Scientist: A tryptophan on a helix, with a tyrosine and several charged side chains nearby, marks this site on an AlpA family phage regulatory protein from Acidobacteriota.

The target sequence is: MDMDEITGKTSIKSVQQTADVKVRAKLRLGEVERLIKKYRIIVPCLSRQTLQSMCEDGTFETAGSRPTRLGWLVYEDSFWKWARGMEINL

The starting binder, a nanobody numbered sequentially along its chain, is: ELQLVESGGGLVQAGGSLTVSCAASGDISDAISMGWSRQAPGKERELVAEIFLLGAISYADTVKGRFTISRDNAKNTLYLQMNSLKPEDTAMYYCAASFARGGSRVTTHWGQGTQVTVSG

Co-folded model of the target and the binder:
């Protein structure tokens, strides 16, 4: 699975504009649970323990490789890409 | 019932700029993503840029630093500002909106496209 790493390839070669900034909203696992339930991505919603495992094994791309003081922080774009994959596999 | 209508395509010289727009005929407030894809003759459609429900933005590597996606919620309109255009950016550009309604099913609505041709 090729998770396209965000690279600096598109960094400014000349200073014609601000750097191409990828806006990456971050979701705590409580918010991930709420979205799974609201949009019925998988029913019933995955357990907190399962969601933590998905952060640990890289299924979700997260801010940092370990949980923060707020717990795991899942990037929104990673979450929705996973959710789309669930539809395809189902 | 939802209609997406792209506009703003045309012929532009290499190195030039162009903005394409996508007007939605209905409510897009709960779209989990909206985005632009493009298809050049003889090639598969490729995702160019995407903006997600909570504001995350993603770009294809081939357009990072040159293209900017944005959304005007008041006008239900999605934009793609394309700068430093190259002949390889020549393609039909399609707007899409994706919804997660009725459980795990994602449905995607597409426009009919607007042609961008980059000469030189």
């Amino acid at each position: 699975m090729d998770m396209d790493e965000i690279t600096g390839k598109t960094s400014i070669k000349s200073v014609q504009q601000t750097a191409d900034v990828k806006v990456r909203a971050k979701l705590r696992l409580g918010e991930v649970e709420r979205l799974i339930k609201k949009y019925r991505i998988i029913v019933p919603c995955l357990s907190r323990q399962t969601l933590q495992s998905m952060c640990e094994d890289g299924t979700f791309e997260t801010a940092g490789s370990r949980p923060t003081r707020l717990g795991w922080l899942v990037y929104e774009d990673s979450f929705w890409k996973w959710a789309r994959g669930m539809e395809i596999n189902l | 019932e939802l209609q997406l209508v792209e506009s703003g395509g045309g012929l532009v010289q290499a190195g030039g700029s162009l903005t394409v727009s996508c007007a939605a005929s209905g409510d897009i407030s709960d779209a989990i993503s909206m985005g632009w894809s493009r298809q050049a003759p003889g090639k598969e459609r490729e995702l160019v840029a995407e903006i997600f429900l909570l504001g995350a933005i993603s770009y294809a590597d081939t357009v990072k630093g040159r293209f900017t996606i944005s959304r005007d919620n008041a006008k239900n309109t999605l934009y793609l500002q394309m700068n430093s255009l190259k002949p390889e950016d020549t393609a039909m550009y399609y707007c899409a909106a994706s919804f997660a309604r009725g459980g795990s099913r994602v449905t995607t609505h597409w426009g009919q496209g607007t042609q961008v041709t980059v000469s030189g």

Colleague: Every structure and binding outcome we discuss comes from computation, not experiment.

Scientist: The first step is Ser98Asp, in the binder's CDR3. The serine has no steady contact with the target. What happens?

Colleague: The modelled interface improves, and this variant becomes the template, the best design so far, on which the next mutation is made. Asp98 forms a salt bridge with target Arg84. The pose shifts and binder Ser104 loses a backbone hydrogen bond to target Arg40, but the charge pair apparently outweighs that.

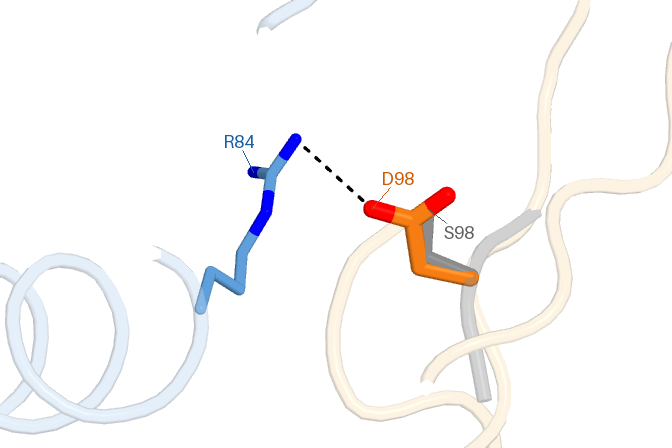
Ser98Asp beside target Arg84, with the old binder laid onto the new pose, the old side chain gray, the new one orange and the target blue. Here and below, any dashes link polar atoms that lie close in one sampled model; the text counts only contacts that most of the models share.

Scientist: In CDR2, Leu54 rests against target Glu76 and hydrogen-bonds to it through the backbone. What about Leu54His?

Colleague: Predicted binding is greatly reduced, so leucine stays. The variant has no reliable pose from which to read contacts. Perhaps a polar ring fits poorly here and disturbs the loop around Glu76.

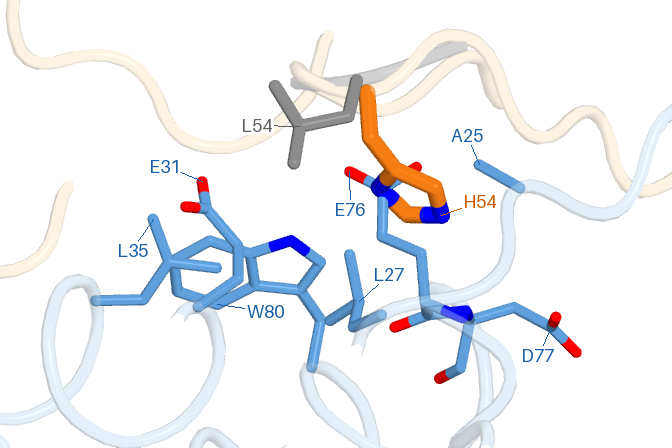
Leu54His laid onto the earlier pose, among target residues including Leu27, Glu76 and Trp80.

Scientist: Val106 in CDR3 lies against target Arg84. How does Val106Glu fare?

Colleague: It is predicted to be strongly deleterious, and the binder cannot be placed with confidence. Although glutamate could pair with arginine, target Glu87 and other acids are nearby, so repulsion is a plausible cause.

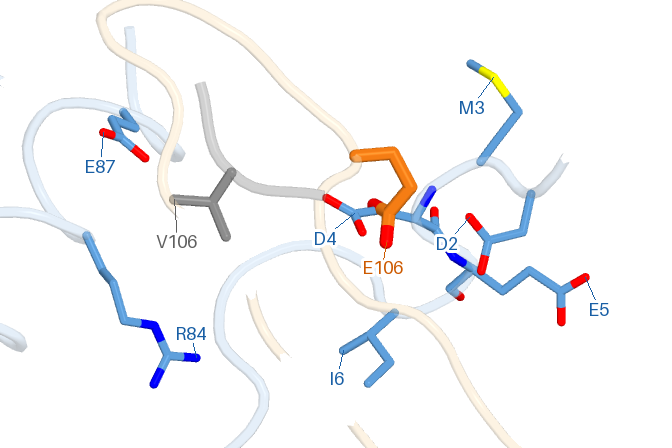
Val106Glu laid onto the earlier pose, near target residues including Asp4, Arg84 and Glu87.

Scientist: Ala100Gly removes a CDR3 methyl group that touches target Tyr39. What follows?

Colleague: The modelled interface deteriorates sharply, leaving no dependable pose. Glycine gives up nonpolar surface and makes the backbone more flexible, and either could contribute.

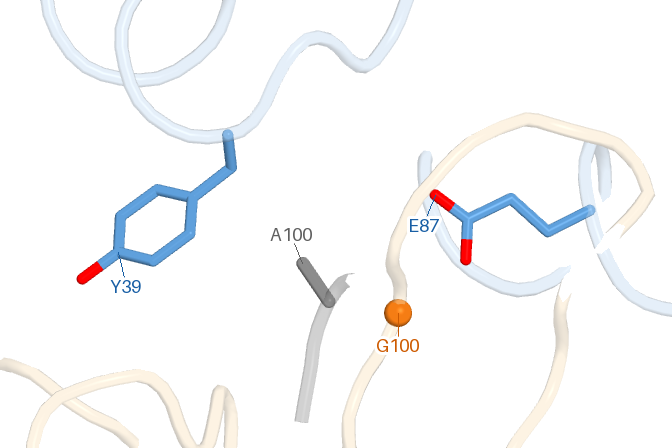
Ala100Gly laid onto the earlier pose, with target Tyr39 and Glu87.

Scientist: In the template, Ser104 of CDR3 sits against target Glu87. What does Ser104Pro do?

Colleague: Predicted binding is reduced. Proline meets target Leu90 in a shifted pose, and binder Asp30 loses its hydrogen bond to target Tyr39. The loop may prefer a small, neutral hydrogen-bonding residue to a rigid ring.

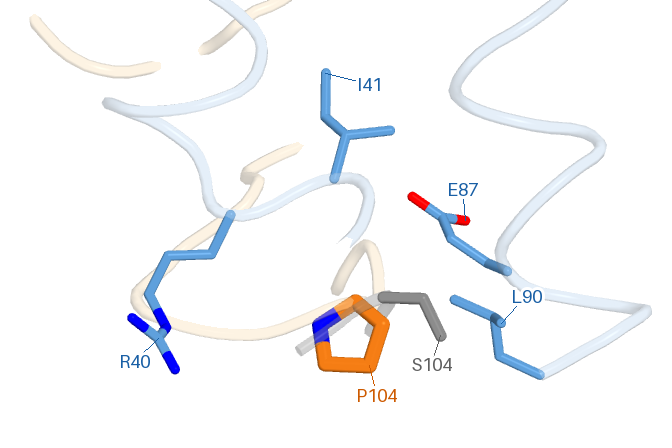
Ser104Pro with target Arg40, Ile41, Glu87 and Leu90.

Scientist: Take that Asp30, in CDR1, with its hydrogen bond to target Tyr39. What comes of Asp30Gln?

Colleague: The mutation is predicted to be damaging, and the pose becomes uncertain. Glutamine can still form hydrogen bonds, but it is longer and lacks the negative charge that probably suits neighbouring target Lys38.

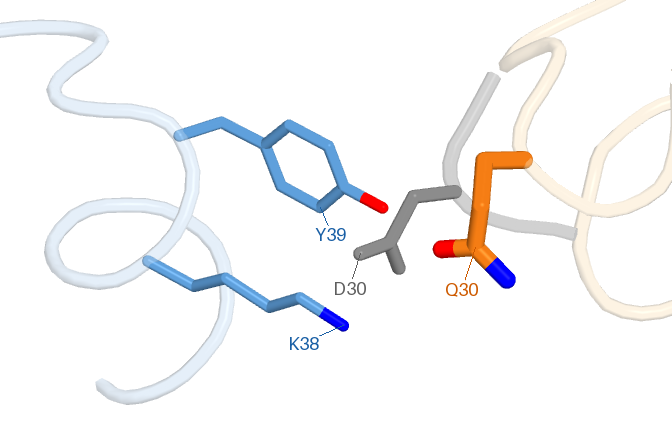
Asp30Gln with target Lys38 and Tyr39.

Scientist: Also in CDR1, Ile32 nestles against target Tyr39 and Trp80, the helix tryptophan. And Ile32Tyr?

Colleague: Predicted binding is much reduced, with no convincing placement of the binder. The space beside those rings likely accommodates a branched aliphatic side chain more easily than a long aromatic one.

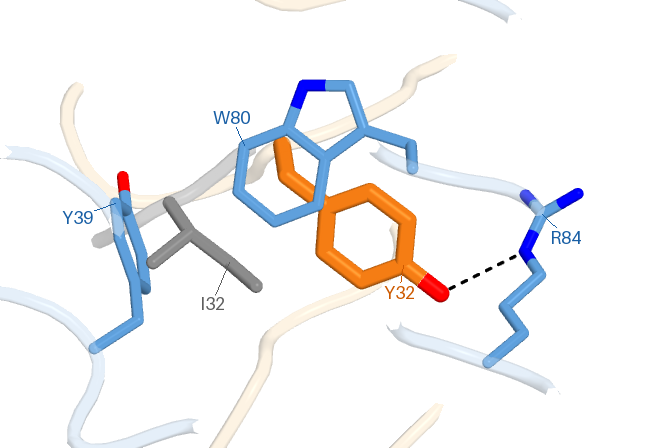
Ile32Tyr with target Tyr39, Trp80 and Arg84.

Scientist: Thr108 in CDR3 makes no lasting target contact. What is the effect of Thr108Asn?

Colleague: It is predicted to be deleterious, and no trustworthy pose emerges. The contacts don't explain this. An indirect effect on the shape of CDR3 is possible.

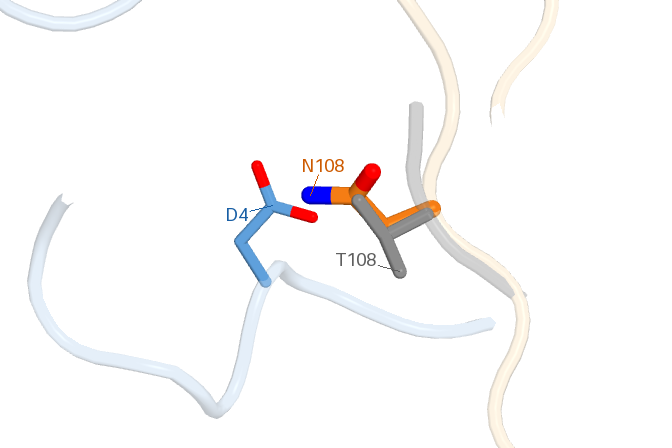
Thr108Asn laid onto the earlier pose, with target Asp4.

Scientist: Phe52 in CDR2 lies across target Glu76, Asp77, Trp80 and Lys81. How does Phe52Ile compare?

Colleague: The modelled interface deteriorates severely, and the binder's position is unresolved. Isoleucine is also hydrophobic, but it probably cannot cover this stretch of helix as a broad, flat ring does.

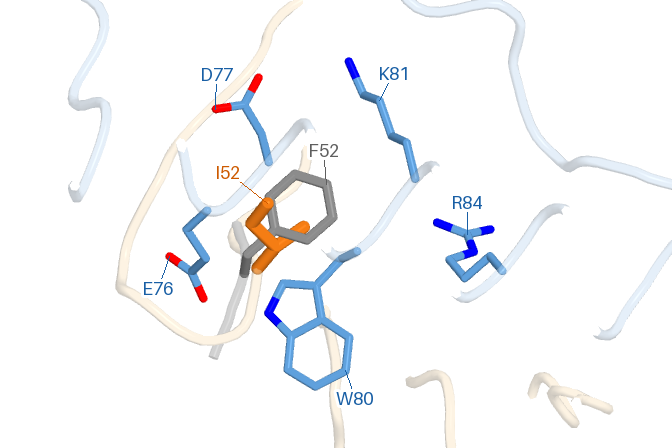
Phe52Ile laid onto the earlier pose, with target Glu76, Asp77, Trp80, Lys81 and Arg84.

Scientist: Its neighbour Leu53 touches target Tyr39 and makes a backbone hydrogen bond to target Glu76. What about Leu53Tyr?

Colleague: That step is predicted to be highly damaging. Without a credible pose, I can only infer that the larger ring crowds Tyr39 and pulls the backbone away from Glu76.

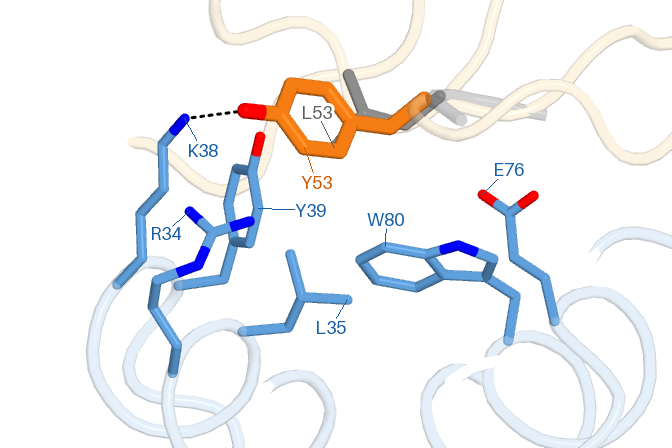
Leu53Tyr among target residues including Lys38, Tyr39, Glu76 and Trp80.

Scientist: Ala56 in CDR2 contacts target Glu76 and Asp77, and its backbone also bonds to Glu76. What happens with Ala56Lys?

Colleague: Predicted binding is sharply reduced, and the model settles on no clear pose. A positive charge could complement those acids, but lysine may simply be too long for this position.

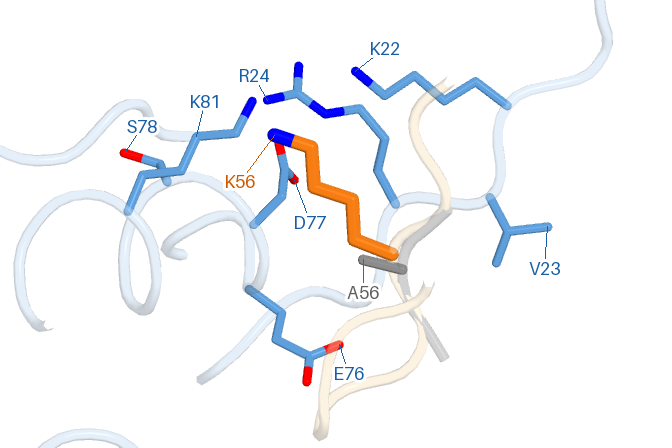
Ala56Lys laid onto the earlier pose, near target residues including Arg24, Glu76 and Asp77.

Scientist: And Ala56Thr, replacing the same alanine against target Glu76 and Asp77?

Colleague: This is predicted to be beneficial, and it joins Asp98 in the template. Thr56 keeps the alanine's contacts, reaches target Arg24, and adds hydrogen bonds to Glu76 and the backbone of target Ala25. The pose shifts, and binder Asp30 loses its bond to target Tyr39. A short side chain with a hydroxyl seems to satisfy these polar groups without needing the room that lysine would.

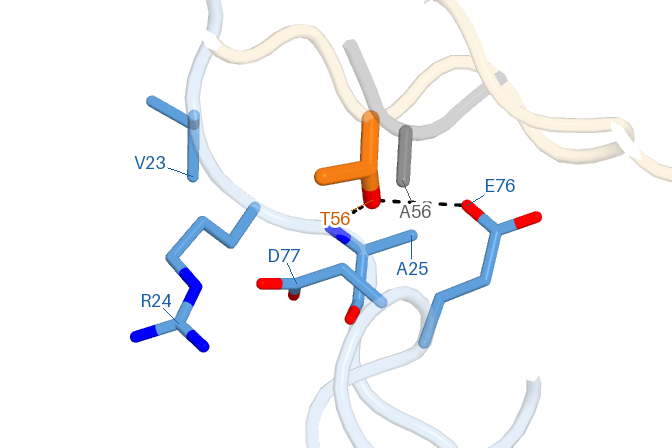
Ala56Thr with target Val23, Arg24, Ala25, Glu76 and Asp77.

Scientist: Binder Val106 now touches target Arg84 and has a backbone hydrogen bond to target Glu87. What does Val106Lys give?

Colleague: Predicted binding is essentially unchanged, so the template keeps valine. Lysine finds no steady partner, while in the shifted pose binder Ile57 gains a backbone hydrogen bond with target Val23, which may compensate. The earlier glutamate result may therefore reflect charge more than loss of valine, though the templates differ.

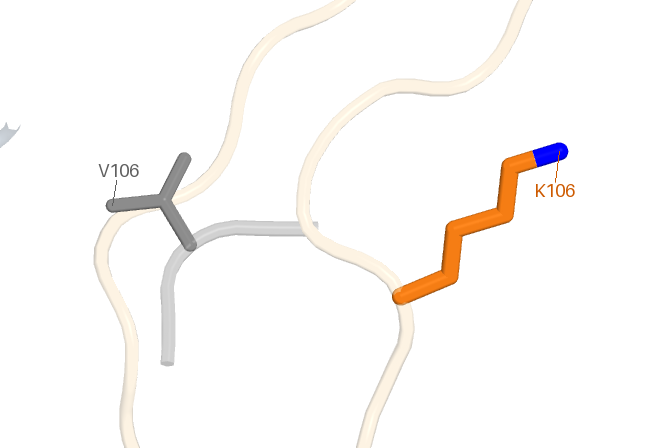
Val106Lys, with the old binder laid onto the new pose and no target residue close enough to draw.

Scientist: In the template, Ile57 of CDR2 leans on target Lys22. How does Ile57Thr turn out?

Colleague: Predicted binding is improved, and the mutation is carried forward. Thr57 pairs backbone to backbone with target Val23, and its hydroxyl bonds to that backbone too. Elsewhere, binder Asp30 gains a salt bridge with target Lys38 and regains its bond to Tyr39, while binder Gly103 pairs with the backbone of target Arg40. An exposed loop backbone probably suits a polar partner, though the distant gains may contribute.

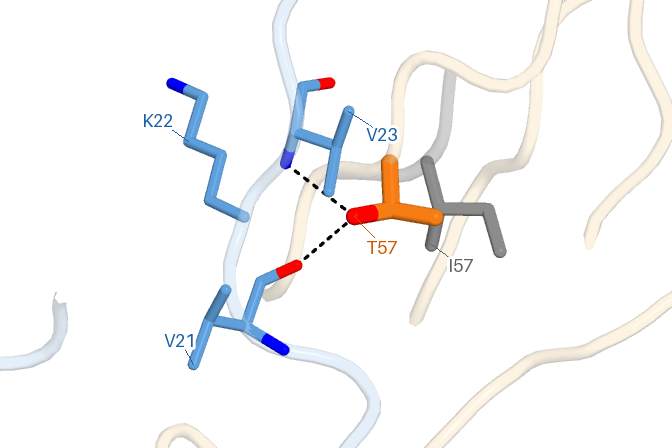
Ile57Thr with target Val21, Lys22 and Val23.

Scientist: Binder Ser104 now contacts target Arg84, Met86 and Glu87, with a hydrogen bond to Glu87. What about Ser104Asp?

Colleague: The modelled interface deteriorates. The pose shifts and the aspartate only grazes Glu87, although binder Val106 gains a backbone bond to that residue. Repulsion between the acids is a likely cause, and, as with proline, the small neutral serine appears to fit better.

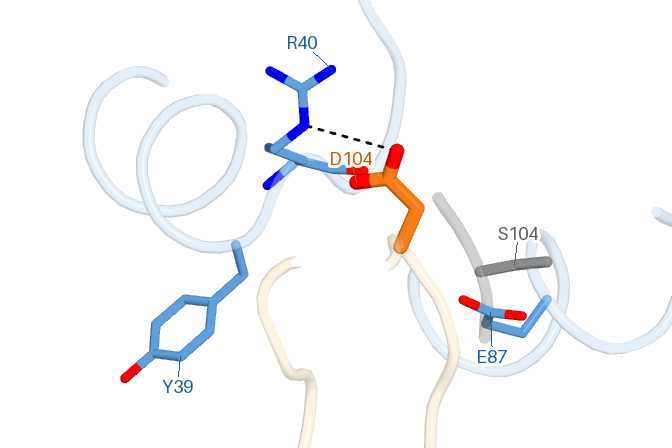
Ser104Asp, with the old binder laid onto the new pose, beside target Tyr39, Arg40 and Glu87.

Scientist: Back at binder Ala100, which still touches target Tyr39, what does Ala100Leu do?

Colleague: It is predicted to be advantageous, and leucine enters the template. Leu100 keeps the Tyr39 contact and extends to target Ile41 and Trp80. It probably fills a hydrophobic patch that alanine only begins to cover, which also fits the poor result for glycine.

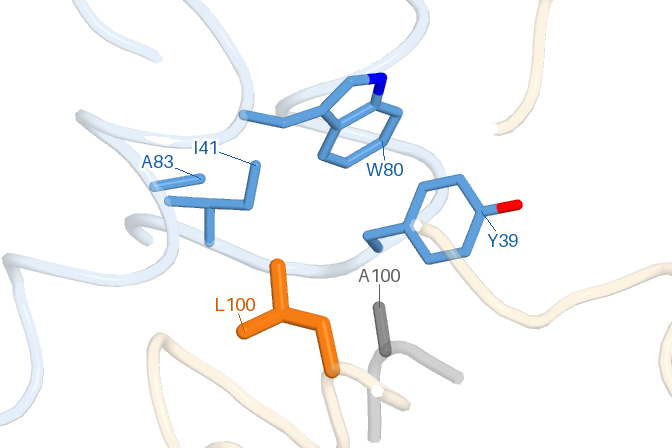
Ala100Leu with target Tyr39, Ile41, Trp80 and Ala83.

Scientist: Binder Asp30 hydrogen-bonds to target Tyr39 in this template. What is the result of Asp30Arg?

Colleague: The mutation is predicted to be strongly deleterious. Arginine brings a positive charge close to target Lys38, and binder Ser104 loses a hydrogen bond to the backbone of target Met86. Together with the glutamine result, this suggests that removing the negative charge is costly and reversing it more so.

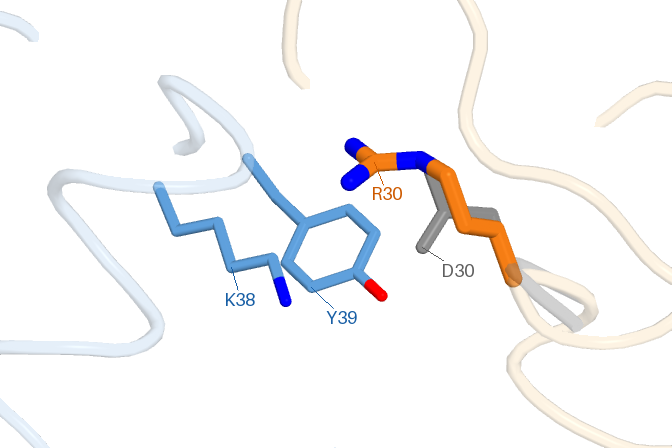
Asp30Arg with target Lys38 and Tyr39.

Scientist: Glu50 in CDR2 forms a salt bridge with target Arg84. How does Glu50Asp fare?

Colleague: Predicted binding is greatly reduced. Asp50 holds no steady contact, and hydrogen bonds are lost from binder Ser33 to target Arg84 and from binder Ser104 to target Met86. A new contact between binder Leu54 and target Leu27 does not make up for it. Aspartate has the same charge but seems too short to reach the arginine.

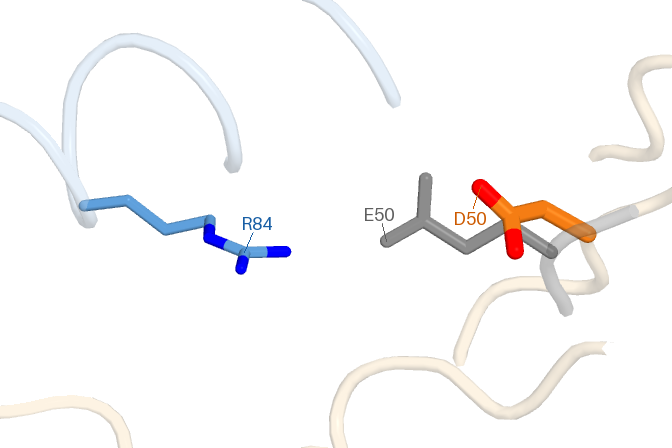
Glu50Asp with target Arg84.

Scientist: And Ser33Thr, at that CDR1 serine bonded to target Arg84?

Colleague: It is predicted to be neutral, and serine stays. Threonine only brushes Arg84, and in the shifted pose binder Glu50 loses its salt bridge. The contacts don't explain why this is tolerated, which cautions against blaming the Glu50Asp result on that bridge alone.

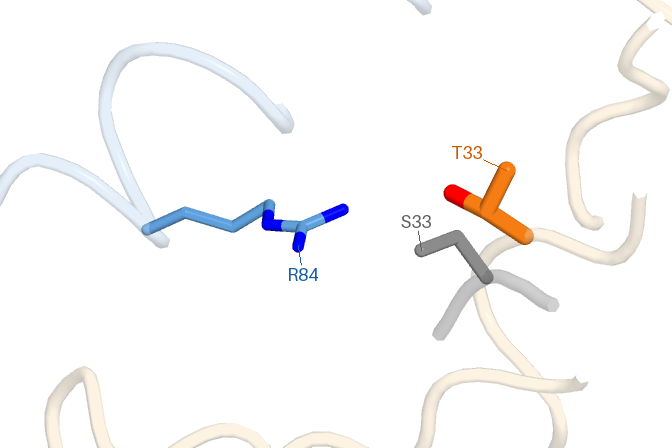
Ser33Thr with target Arg84.

Scientist: Which design ranks best overall?

Colleague: The one carrying Ala56Thr/Ile57Thr/Ser98Asp/Ala100Leu. Its predicted binding is greatly improved over the start, and confidence in its modelled interface is moderate.

Its sequence is: ELQLVESGGGLVQAGGSLTVSCAASGDISDAISMGWSRQAPGKERELVAEIFLLGTTSYADTVKGRFTISRDNAKNTLYLQMNSLKPEDTAMYYCAADFLRGGSRVTTHWGQGTQVTVSG

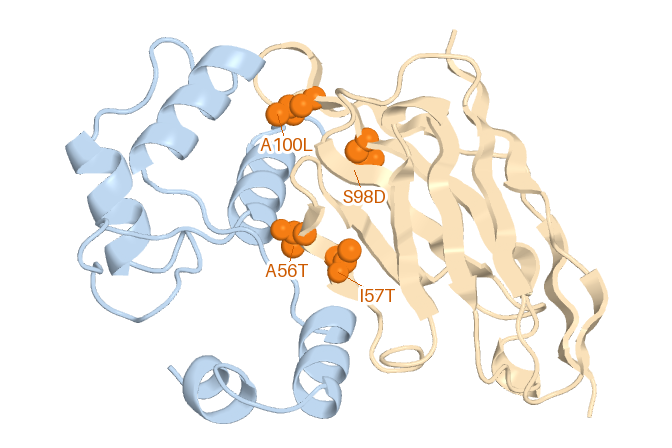
The whole final complex, with the target pale blue, the binder pale orange and the side chains of Ala56Thr/Ile57Thr/Ser98Asp/Ala100Leu as orange spheres.

Scientist: So what does this target want from a binder?

Colleague: The predictions favor a closely fitted hydrophobic centre around target Tyr39, Ile41 and Trp80, supplied by aliphatic side chains at binder positions 32, 53 and 100 and an aromatic ring at 52. Beside it, the CDR2 backbone holds target Glu76, with leucine preferred at 54. Threonines at 56 and 57 offer hydroxyls to the target's loop backbone at Ala25 and Val23.

They also favor acids facing the target's positive charges: binder Glu50, at its full length, and Asp98 toward Arg84, and binder Asp30 near Lys38 and Tyr39. Small hydroxyl side chains suit binder positions 33 and 104.

The changes to avoid, by these predictions, are tyrosine at 32 or 53, histidine at 54, lysine at 56, smaller side chains at 50, 52 or 100, and loss or reversal of the charge at 30. In CDR3, acids at 104 or 106, near target Glu87, are disfavored too, as are proline at 104 and asparagine at 108.